User: The target is a Vibrio acyl-CoA synthetase, possibly a single domain of it: MKALITILCMFFAFTATAGERMVQNNKKLYSDTFASKEEAINAGFNMYDSLASANDNQLRWKLNPTGQSVVGHSMNVESAQVRVEEVPVSRGTVEYRAIVDVDFNYRVNEDGR

The starting nanobody, numbered sequentially along its chain, is: QVQLQESGGGLVQAGGSLRLSCTASGRTSSLSRMGWFRQAPGKEREFVATVLLLTGATDYADSVKGRFTISRDNAKNTVYLQMNSLKPEDTAVYYCAAGRNPRAGRESYYDYWGQGTQVTVSS

All structures and outcomes here are computed predictions rather than measurements.

Describe the change in predicted affinity resulting from S32Q/A57R in the binder.

Model: Predicted affinity holds about steady, so the starting design remains the parent sequence. In the binder's CDR1 loop, Gln32 keeps serine's hydrogen bond to target Tyr48, packs against that residue and also bonds to the target's Ala80 backbone. In CDR2, Arg57 rests on target Asp49, which alanine only grazes. The added contacts bring no clear benefit.

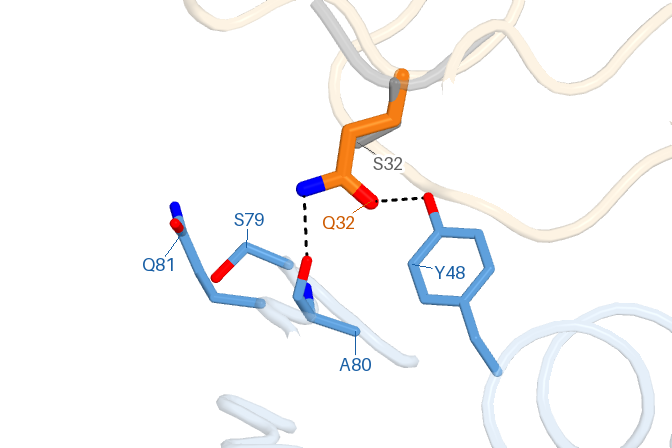
S32Q near target Tyr48 and Ala80, with the old side chain gray, the new one orange and target residues blue. Each close-up shows one of several predicted models, with close polar atoms joined by dashes; the text follows the consensus of the predictions, so the two can differ.

User: Were the binder to carry R103L/Y109N, how would it fare against the parent sequence?

Model: Likely far worse. In CDR3, Arg103 packs against target Ala52, Leu59 and Val77, hydrogen-bonds to the Ala54 backbone and forms a salt bridge with Asp56. Binder Tyr109 just brushes target Asn76. The variant has no reliable placement, perhaps because leucine cannot supply arginine's polar contacts.

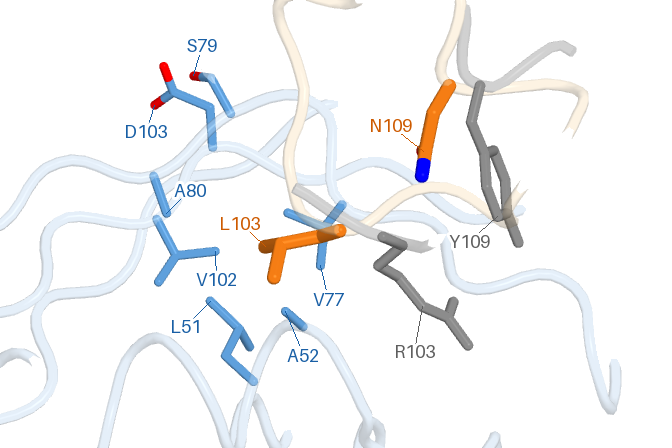
R103L/Y109N laid onto the parent's pose, near target Leu51, Ala52 and Val77.

User: What does T55G/P102I do to binding?

Model: It greatly weakens predicted binding. The binder's Thr55, in CDR2, lies against target Phe45 and hydrogen-bonds to Asp49, while its Pro102, in CDR3, sits against target Tyr48, Val77 and Ser79. No dependable complex emerges for the variant. Glycine removes a side chain and isoleucine lifts proline's backbone restraint, so both loops may loosen.

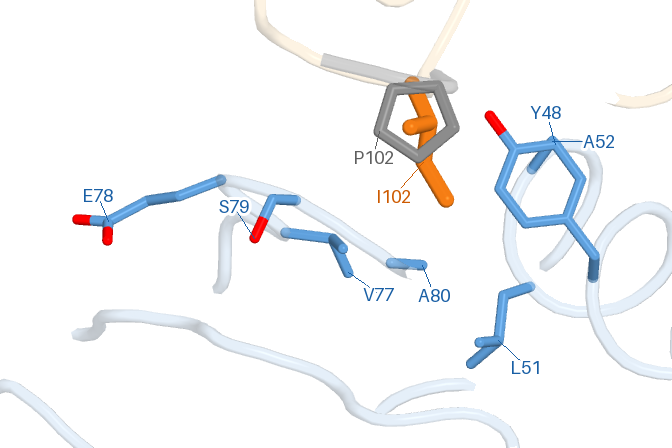
P102I among target Tyr48, Val77 and Ser79.

User: Does N101E/R103F sacrifice binding strength?

Model: Yes, a great deal of predicted strength is lost. In the parent's CDR3, Asn101 hydrogen-bonds to target Asn76 and the Val77 backbone. Glutamate and phenylalanine both lack the side-chain hydrogen-bond donors of the residues they replace, which may explain why the variant finds no convincing fit.

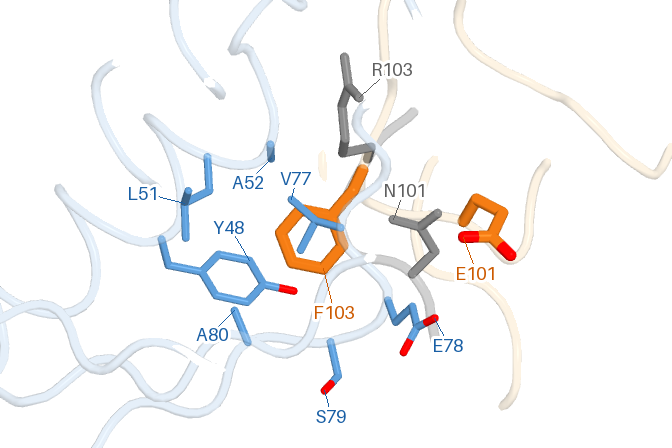
N101E/R103F with target Ala52, Val77 and Glu78.

User: With P102Q/Y109F, would the binder hold the target more firmly?

Model: No, it is expected to hold far less firmly. Binder position 109 loses only a hydroxyl at the edge of the interface, whereas position 102 trades a compact ring against target Tyr48 and Val77 for a flexible polar chain. The latter seems the likelier cause, but the replacements come together and the new contacts are uncertain.

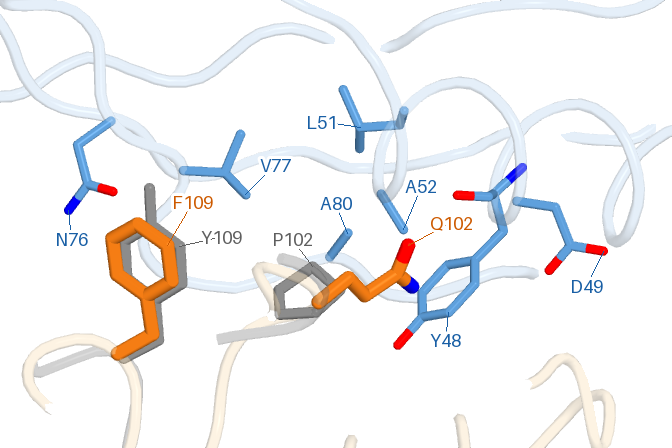
P102Q/Y109F overlaid on the parent's pose, beside target Tyr48, Asn76 and Val77.

User: Suppose L52R/L54V is introduced. What happens to binding?

Model: Predicted binding drops sharply. In CDR2, Leu52 covers target Tyr48 and Ala52, and Leu54 meets target Phe45, Tyr48 and Val82. The variant cannot be placed with confidence. A charged arginine and a shorter valine plausibly suit this largely hydrophobic patch poorly.

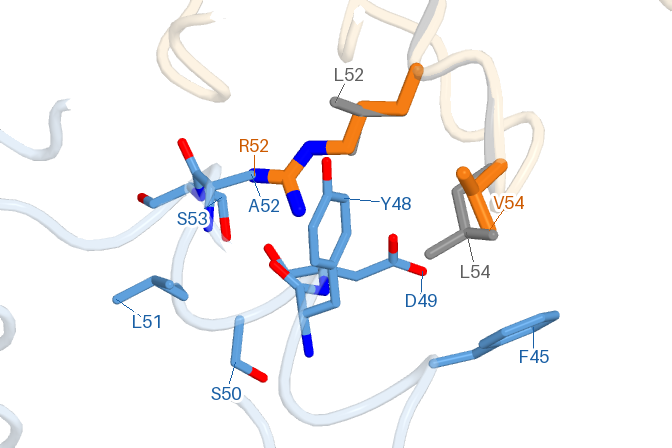
L52R/L54V laid onto the parent's pose, facing target Phe45, Tyr48 and Ala52.

User: How does predicted affinity change with A57R/N101S?

Model: Predicted affinity rises, and this variant becomes the parent sequence. Binder Ser101 gives up asparagine's bond to target Asn76, keeps the one to Val77 and adds a backbone-to-backbone bond with Glu78. Binder Arg57 makes fuller contact with target Asp49 than alanine does. Meanwhile, binder Arg103 exchanges its Asp56 salt bridge for bonds to the target's Leu51 and Ala52 backbone. The smaller serine may let CDR3 settle closer, though it is not tested alone.

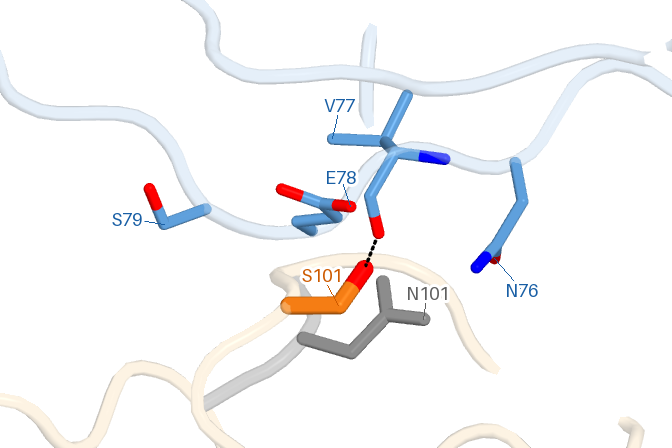
N101S alongside target Asn76, Val77 and Glu78.

User: How would a binder carrying S32Q/R57H compare with this parent?

Model: Likely better, and both replacements carry forward. Binder Gln32 retains the hydrogen bond to target Tyr48 and is long enough to bond to the Ala80 backbone too. Binder His57 leans on target Asp49 as arginine does. S32Q brings no clear gain in the first variant, so any benefit may depend on the residues accompanying it.

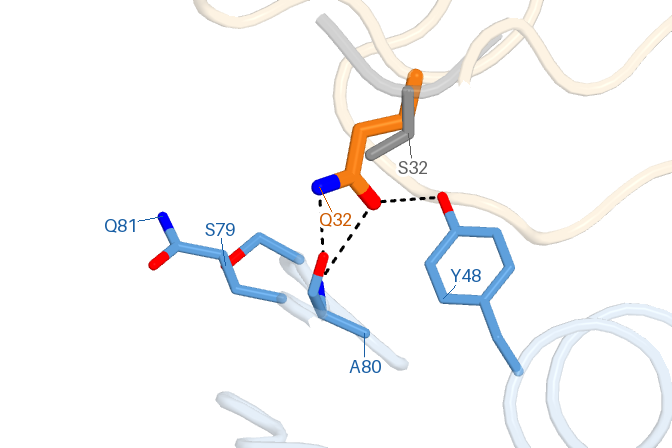
S32Q beside target Tyr48, Ser79 and Ala80.

User: What does L52F/T55L do to binding?

Model: It severely weakens modelled binding. Binder Leu52 and Thr55 both press on the target helix at Tyr48 and Asp49, and the variant has no trustworthy pose. Larger side chains may crowd that helix, and leucine cannot reproduce threonine's hydrogen bond to Asp49.

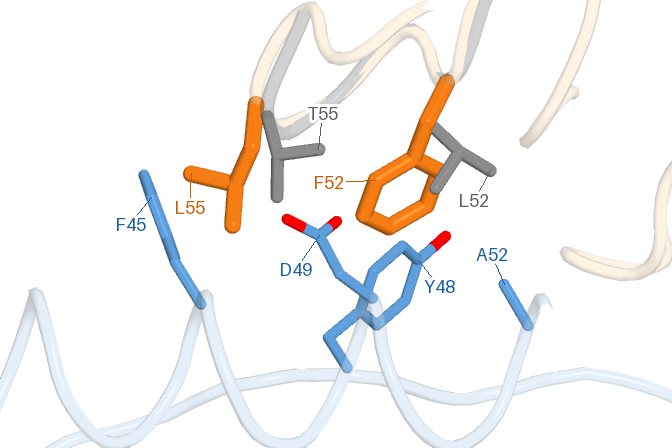
L52F/T55L superimposed on the parent's pose, against target Phe45, Tyr48 and Asp49.

User: Does P102I/R106G cost binding strength?

Model: Yes, predicted strength falls. Binder Ile102 keeps proline's contacts with target Tyr48 and Val77 but exchanges Ser79 for Leu51 and Ala52. Binder Gly106 loses arginine's glancing contact with target Asp56. The bond from binder Gln32 to target Ala80 also disappears, suggesting a poorer fit along the target strand.

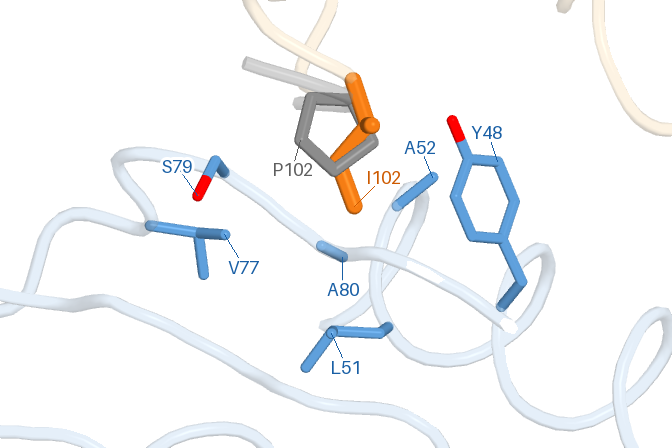
P102I amid target Tyr48, Leu51, Ala52 and Val77.

User: Would L54I/T55Y give a firmer hold?

Model: No, the predicted hold is much weaker. Isoleucine reshapes the binder side chain that meets target Phe45, Tyr48 and Val82, and tyrosine puts a large ring where threonine bonds to target Asp49. Either could spoil a close fit, but the variant's placement is too uncertain to tell.

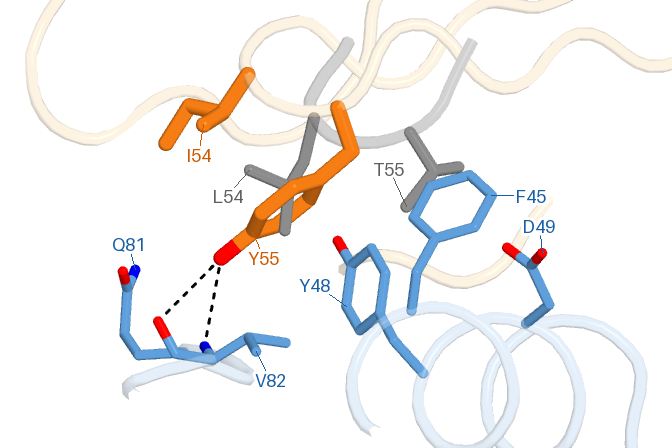
L54I/T55Y near target Phe45, Asp49 and Val82.

User: If T55I/R103W goes in, what happens to binding?

Model: Expected binding decreases steeply. In the parent, Thr55 hydrogen-bonds to target Asp49, and Arg103 to the target backbone at Leu51, Ala52 and Ala54. No credible arrangement appears for the variant. Isoleucine has no hydroxyl and tryptophan cannot match arginine's spread of donors, so hydrophobic bulk seems a poor substitute.

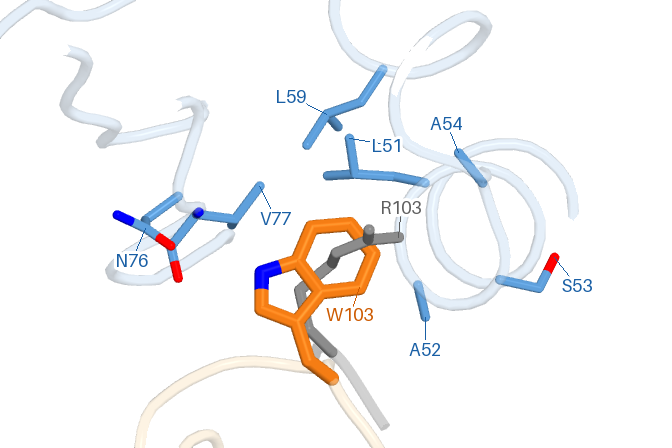
R103W laid onto the parent's pose, by target Leu51, Ala52 and Ala54.

User: Describe what L54Y/R103N does to predicted affinity.

Model: Predicted affinity falls a long way. Tyrosine may be too large for binder Leu54's place against target Phe45 and Val82, and asparagine too short to reach the target backbone as Arg103 does. Without a reliable pose for the variant, both remain inferences.

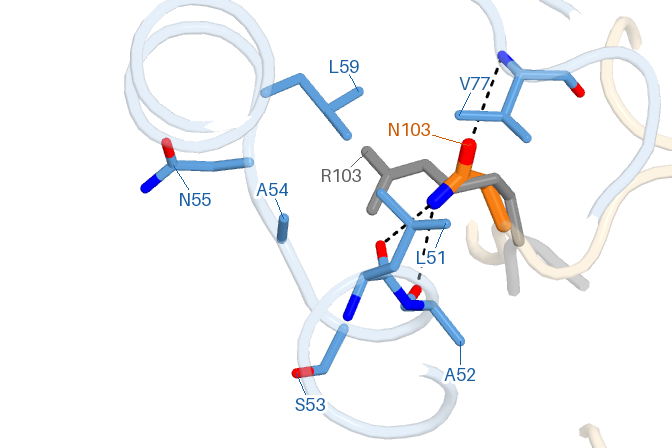
R103N with target Leu51, Ala52, Ala54 and Val77.

User: Were the binder to carry Q32S/P102I, how would it fare?

Model: Likely worse than the parent sequence. Binder Ser32 only skims target Tyr48, losing glutamine's hydrogen bonds, and binder Ile102 again swaps target Ser79 for Leu51 and Ala52. Binder Arg103 leaves target Leu51 and Ala52 for a salt bridge with Asp56 and a bond to the Met75 backbone, which apparently does not compensate.

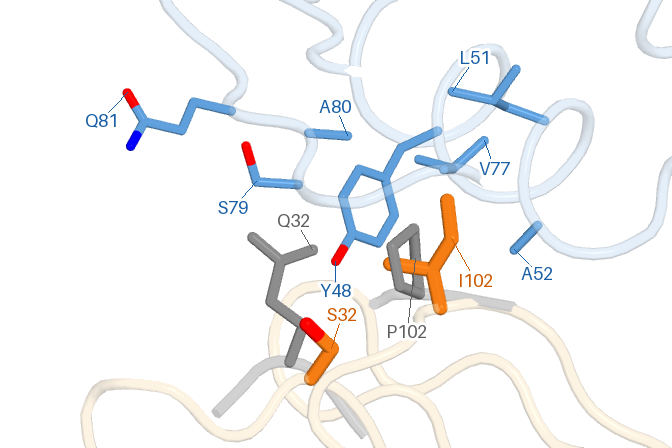
Q32S/P102I near target Tyr48, Ser79 and Ala80.

User: What effect does L54S/P102R have on binding?

Model: It weakens predicted binding drastically. Serine removes most of the hydrophobic surface that binder Leu54 offers target Phe45, Tyr48 and Val82, while arginine puts a long, charged chain in proline's place by target Val77. Either could explain why the variant lacks a well-defined position.

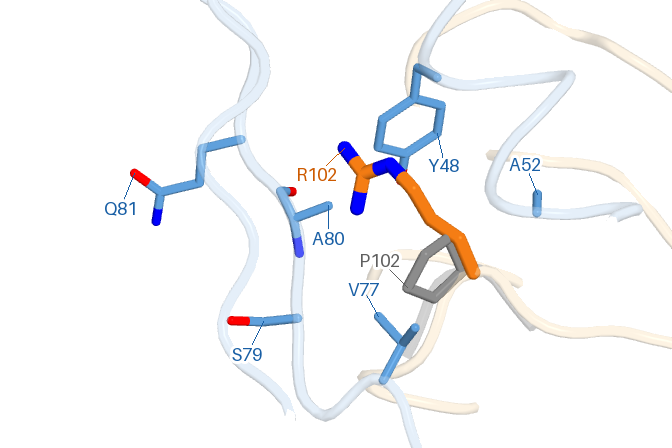
P102R overlaid on the parent's pose, among target Tyr48, Val77 and Ser79.

User: Does Q32L/P102I sacrifice binding strength?

Model: Yes, the predicted loss is large. Binder Leu32 cannot make glutamine's hydrogen bonds and only grazes target Tyr48, Glu78 and Ser79, while binder Ile102 shifts contacts as before. The binder also loses bonds from Ser101 to target Val77 and from Arg103 to target Leu51 and Ala52. Those losses appear to outweigh the arginine's new contacts with target Asp56, Leu59 and Met75.

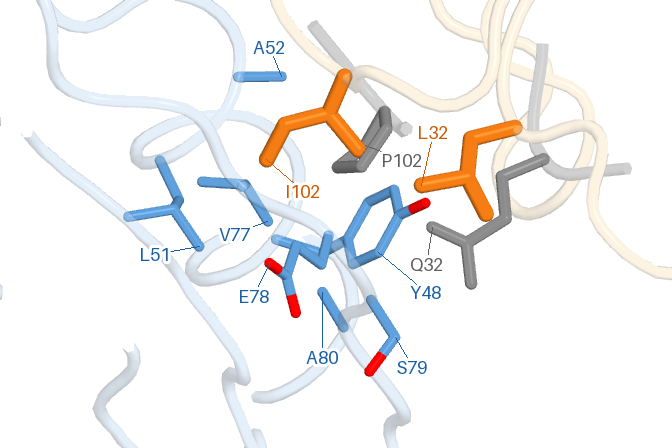
Q32L/P102I beside target Tyr48, Glu78 and Ser79.

User: With R33T/G56D, would the binder hold on more firmly?

Model: Yes, a firmer hold is predicted, and this becomes the parent sequence. In CDR1, Arg33 only brushes target Ala52, and threonine there makes no lasting contact. Neither does glycine or aspartate at CDR2 position 56. Elsewhere, binder Ser101 gains packing against target Val77 and Glu78, and binder Pro102 against target Leu51, while binder Arg103 stops packing against target Ala52. The effect looks indirect, and the contacts do not reveal which replacement causes it.

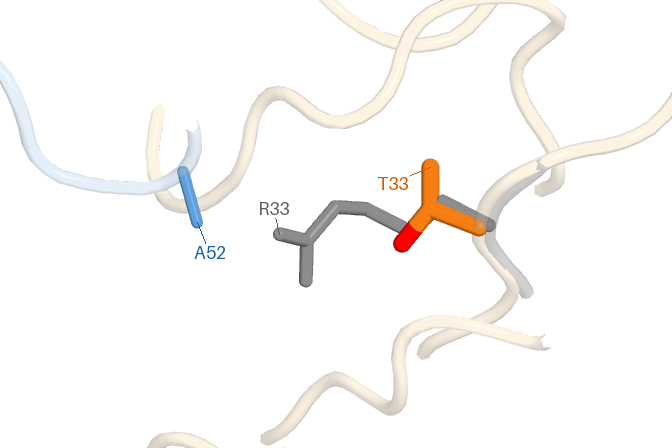
R33T near target Ala52.

User: Suppose T55S/S101N is introduced. What happens to binding?

Model: Predicted binding decreases. Binder Ser55 still touches target Phe45 and bonds to Asp49, but loses threonine's packing against Tyr48 and Asp49. Neighbouring binder Leu54 loses target Phe45 and Val82, hinting that threonine's methyl helps seat CDR2. Binder Asn101 keeps serine's packing but drops its bond to the target's Val77 backbone, so either replacement may contribute.

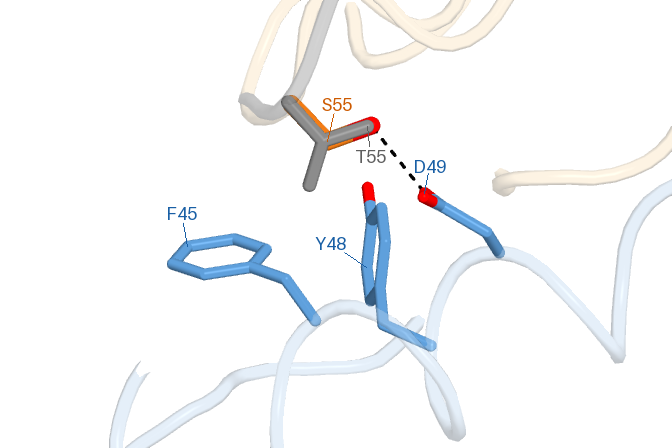
T55S against target Phe45, Tyr48 and Asp49.

User: What change in predicted affinity results from S101N/P102I?

Model: Predicted affinity falls sharply. Here binder Asn101 keeps the bond to target Val77 but loses serine's packing against Val77 and Glu78. Binder Ile102 loses proline's contact with target Ser79 and its backbone bond with Ala52. Binder Ala104 also loses its backbone bond to target Ala52, and binder Leu52 its contact with target Asp49. Adjacent larger residues may keep CDR3 from seating closely.

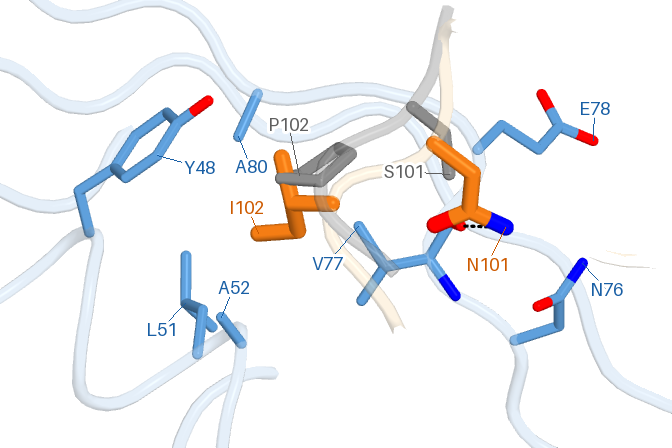
S101N/P102I near target Ala52, Val77 and Glu78, with the parent laid onto the variant's pose.

User: Which design is best overall?

Model: The one carrying S32Q/R33T/G56D/A57H/N101S, which has a confidently modelled interface and is predicted to bind far better than the start: QVQLQESGGGLVQAGGSLRLSCTASGRTSSLQTMGWFRQAPGKEREFVATVLLLTDHTDYADSVKGRFTISRDNAKNTVYLQMNSLKPEDTAVYYCAAGRSPRAGRESYYDYWGQGTQVTVSS

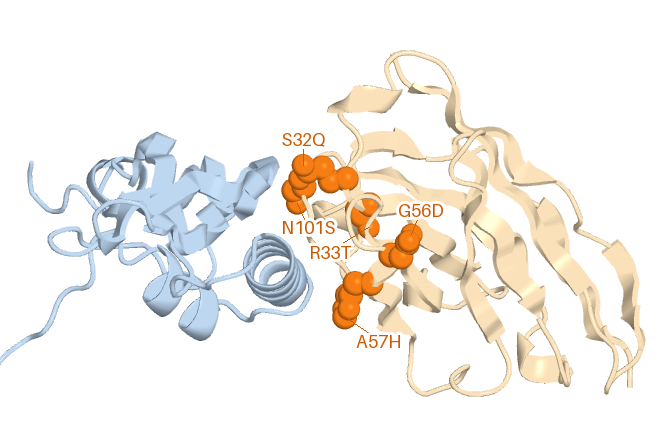
The final complex, with the target pale blue, the binder pale orange and side chains that differ from the start as orange spheres.

User: What does this target want from a binder?

Model: The predictions favor a close fit across the target helix at Phe45 to Ala52 and the strand at Val77 to Val82. Every variant pairs two replacements, so individual preferences are inferred.

In the binder's CDR2, they favor leucines at 52 and 54 for hydrophobic packing around target Tyr48, and Thr55, which combines compact packing with a hydrogen bond to target Asp49. In CDR3, they favor a small, polar Ser101 along the strand, a rigid Pro102 between strand and helix, and Arg103 donating hydrogen bonds to the target backbone. In CDR1, Gln32 has the length and polarity to bond to target Ala80. Binder His57 and the Thr33/Asp56 pair accompany gains, though their roles are less clear.

The predictions argue against bulk or charge at binder position 52, reshaping Leu54, enlarging or trimming Thr55, and replacing Pro102 or Arg103, even with hydrophobic residues that seem to offer more packing.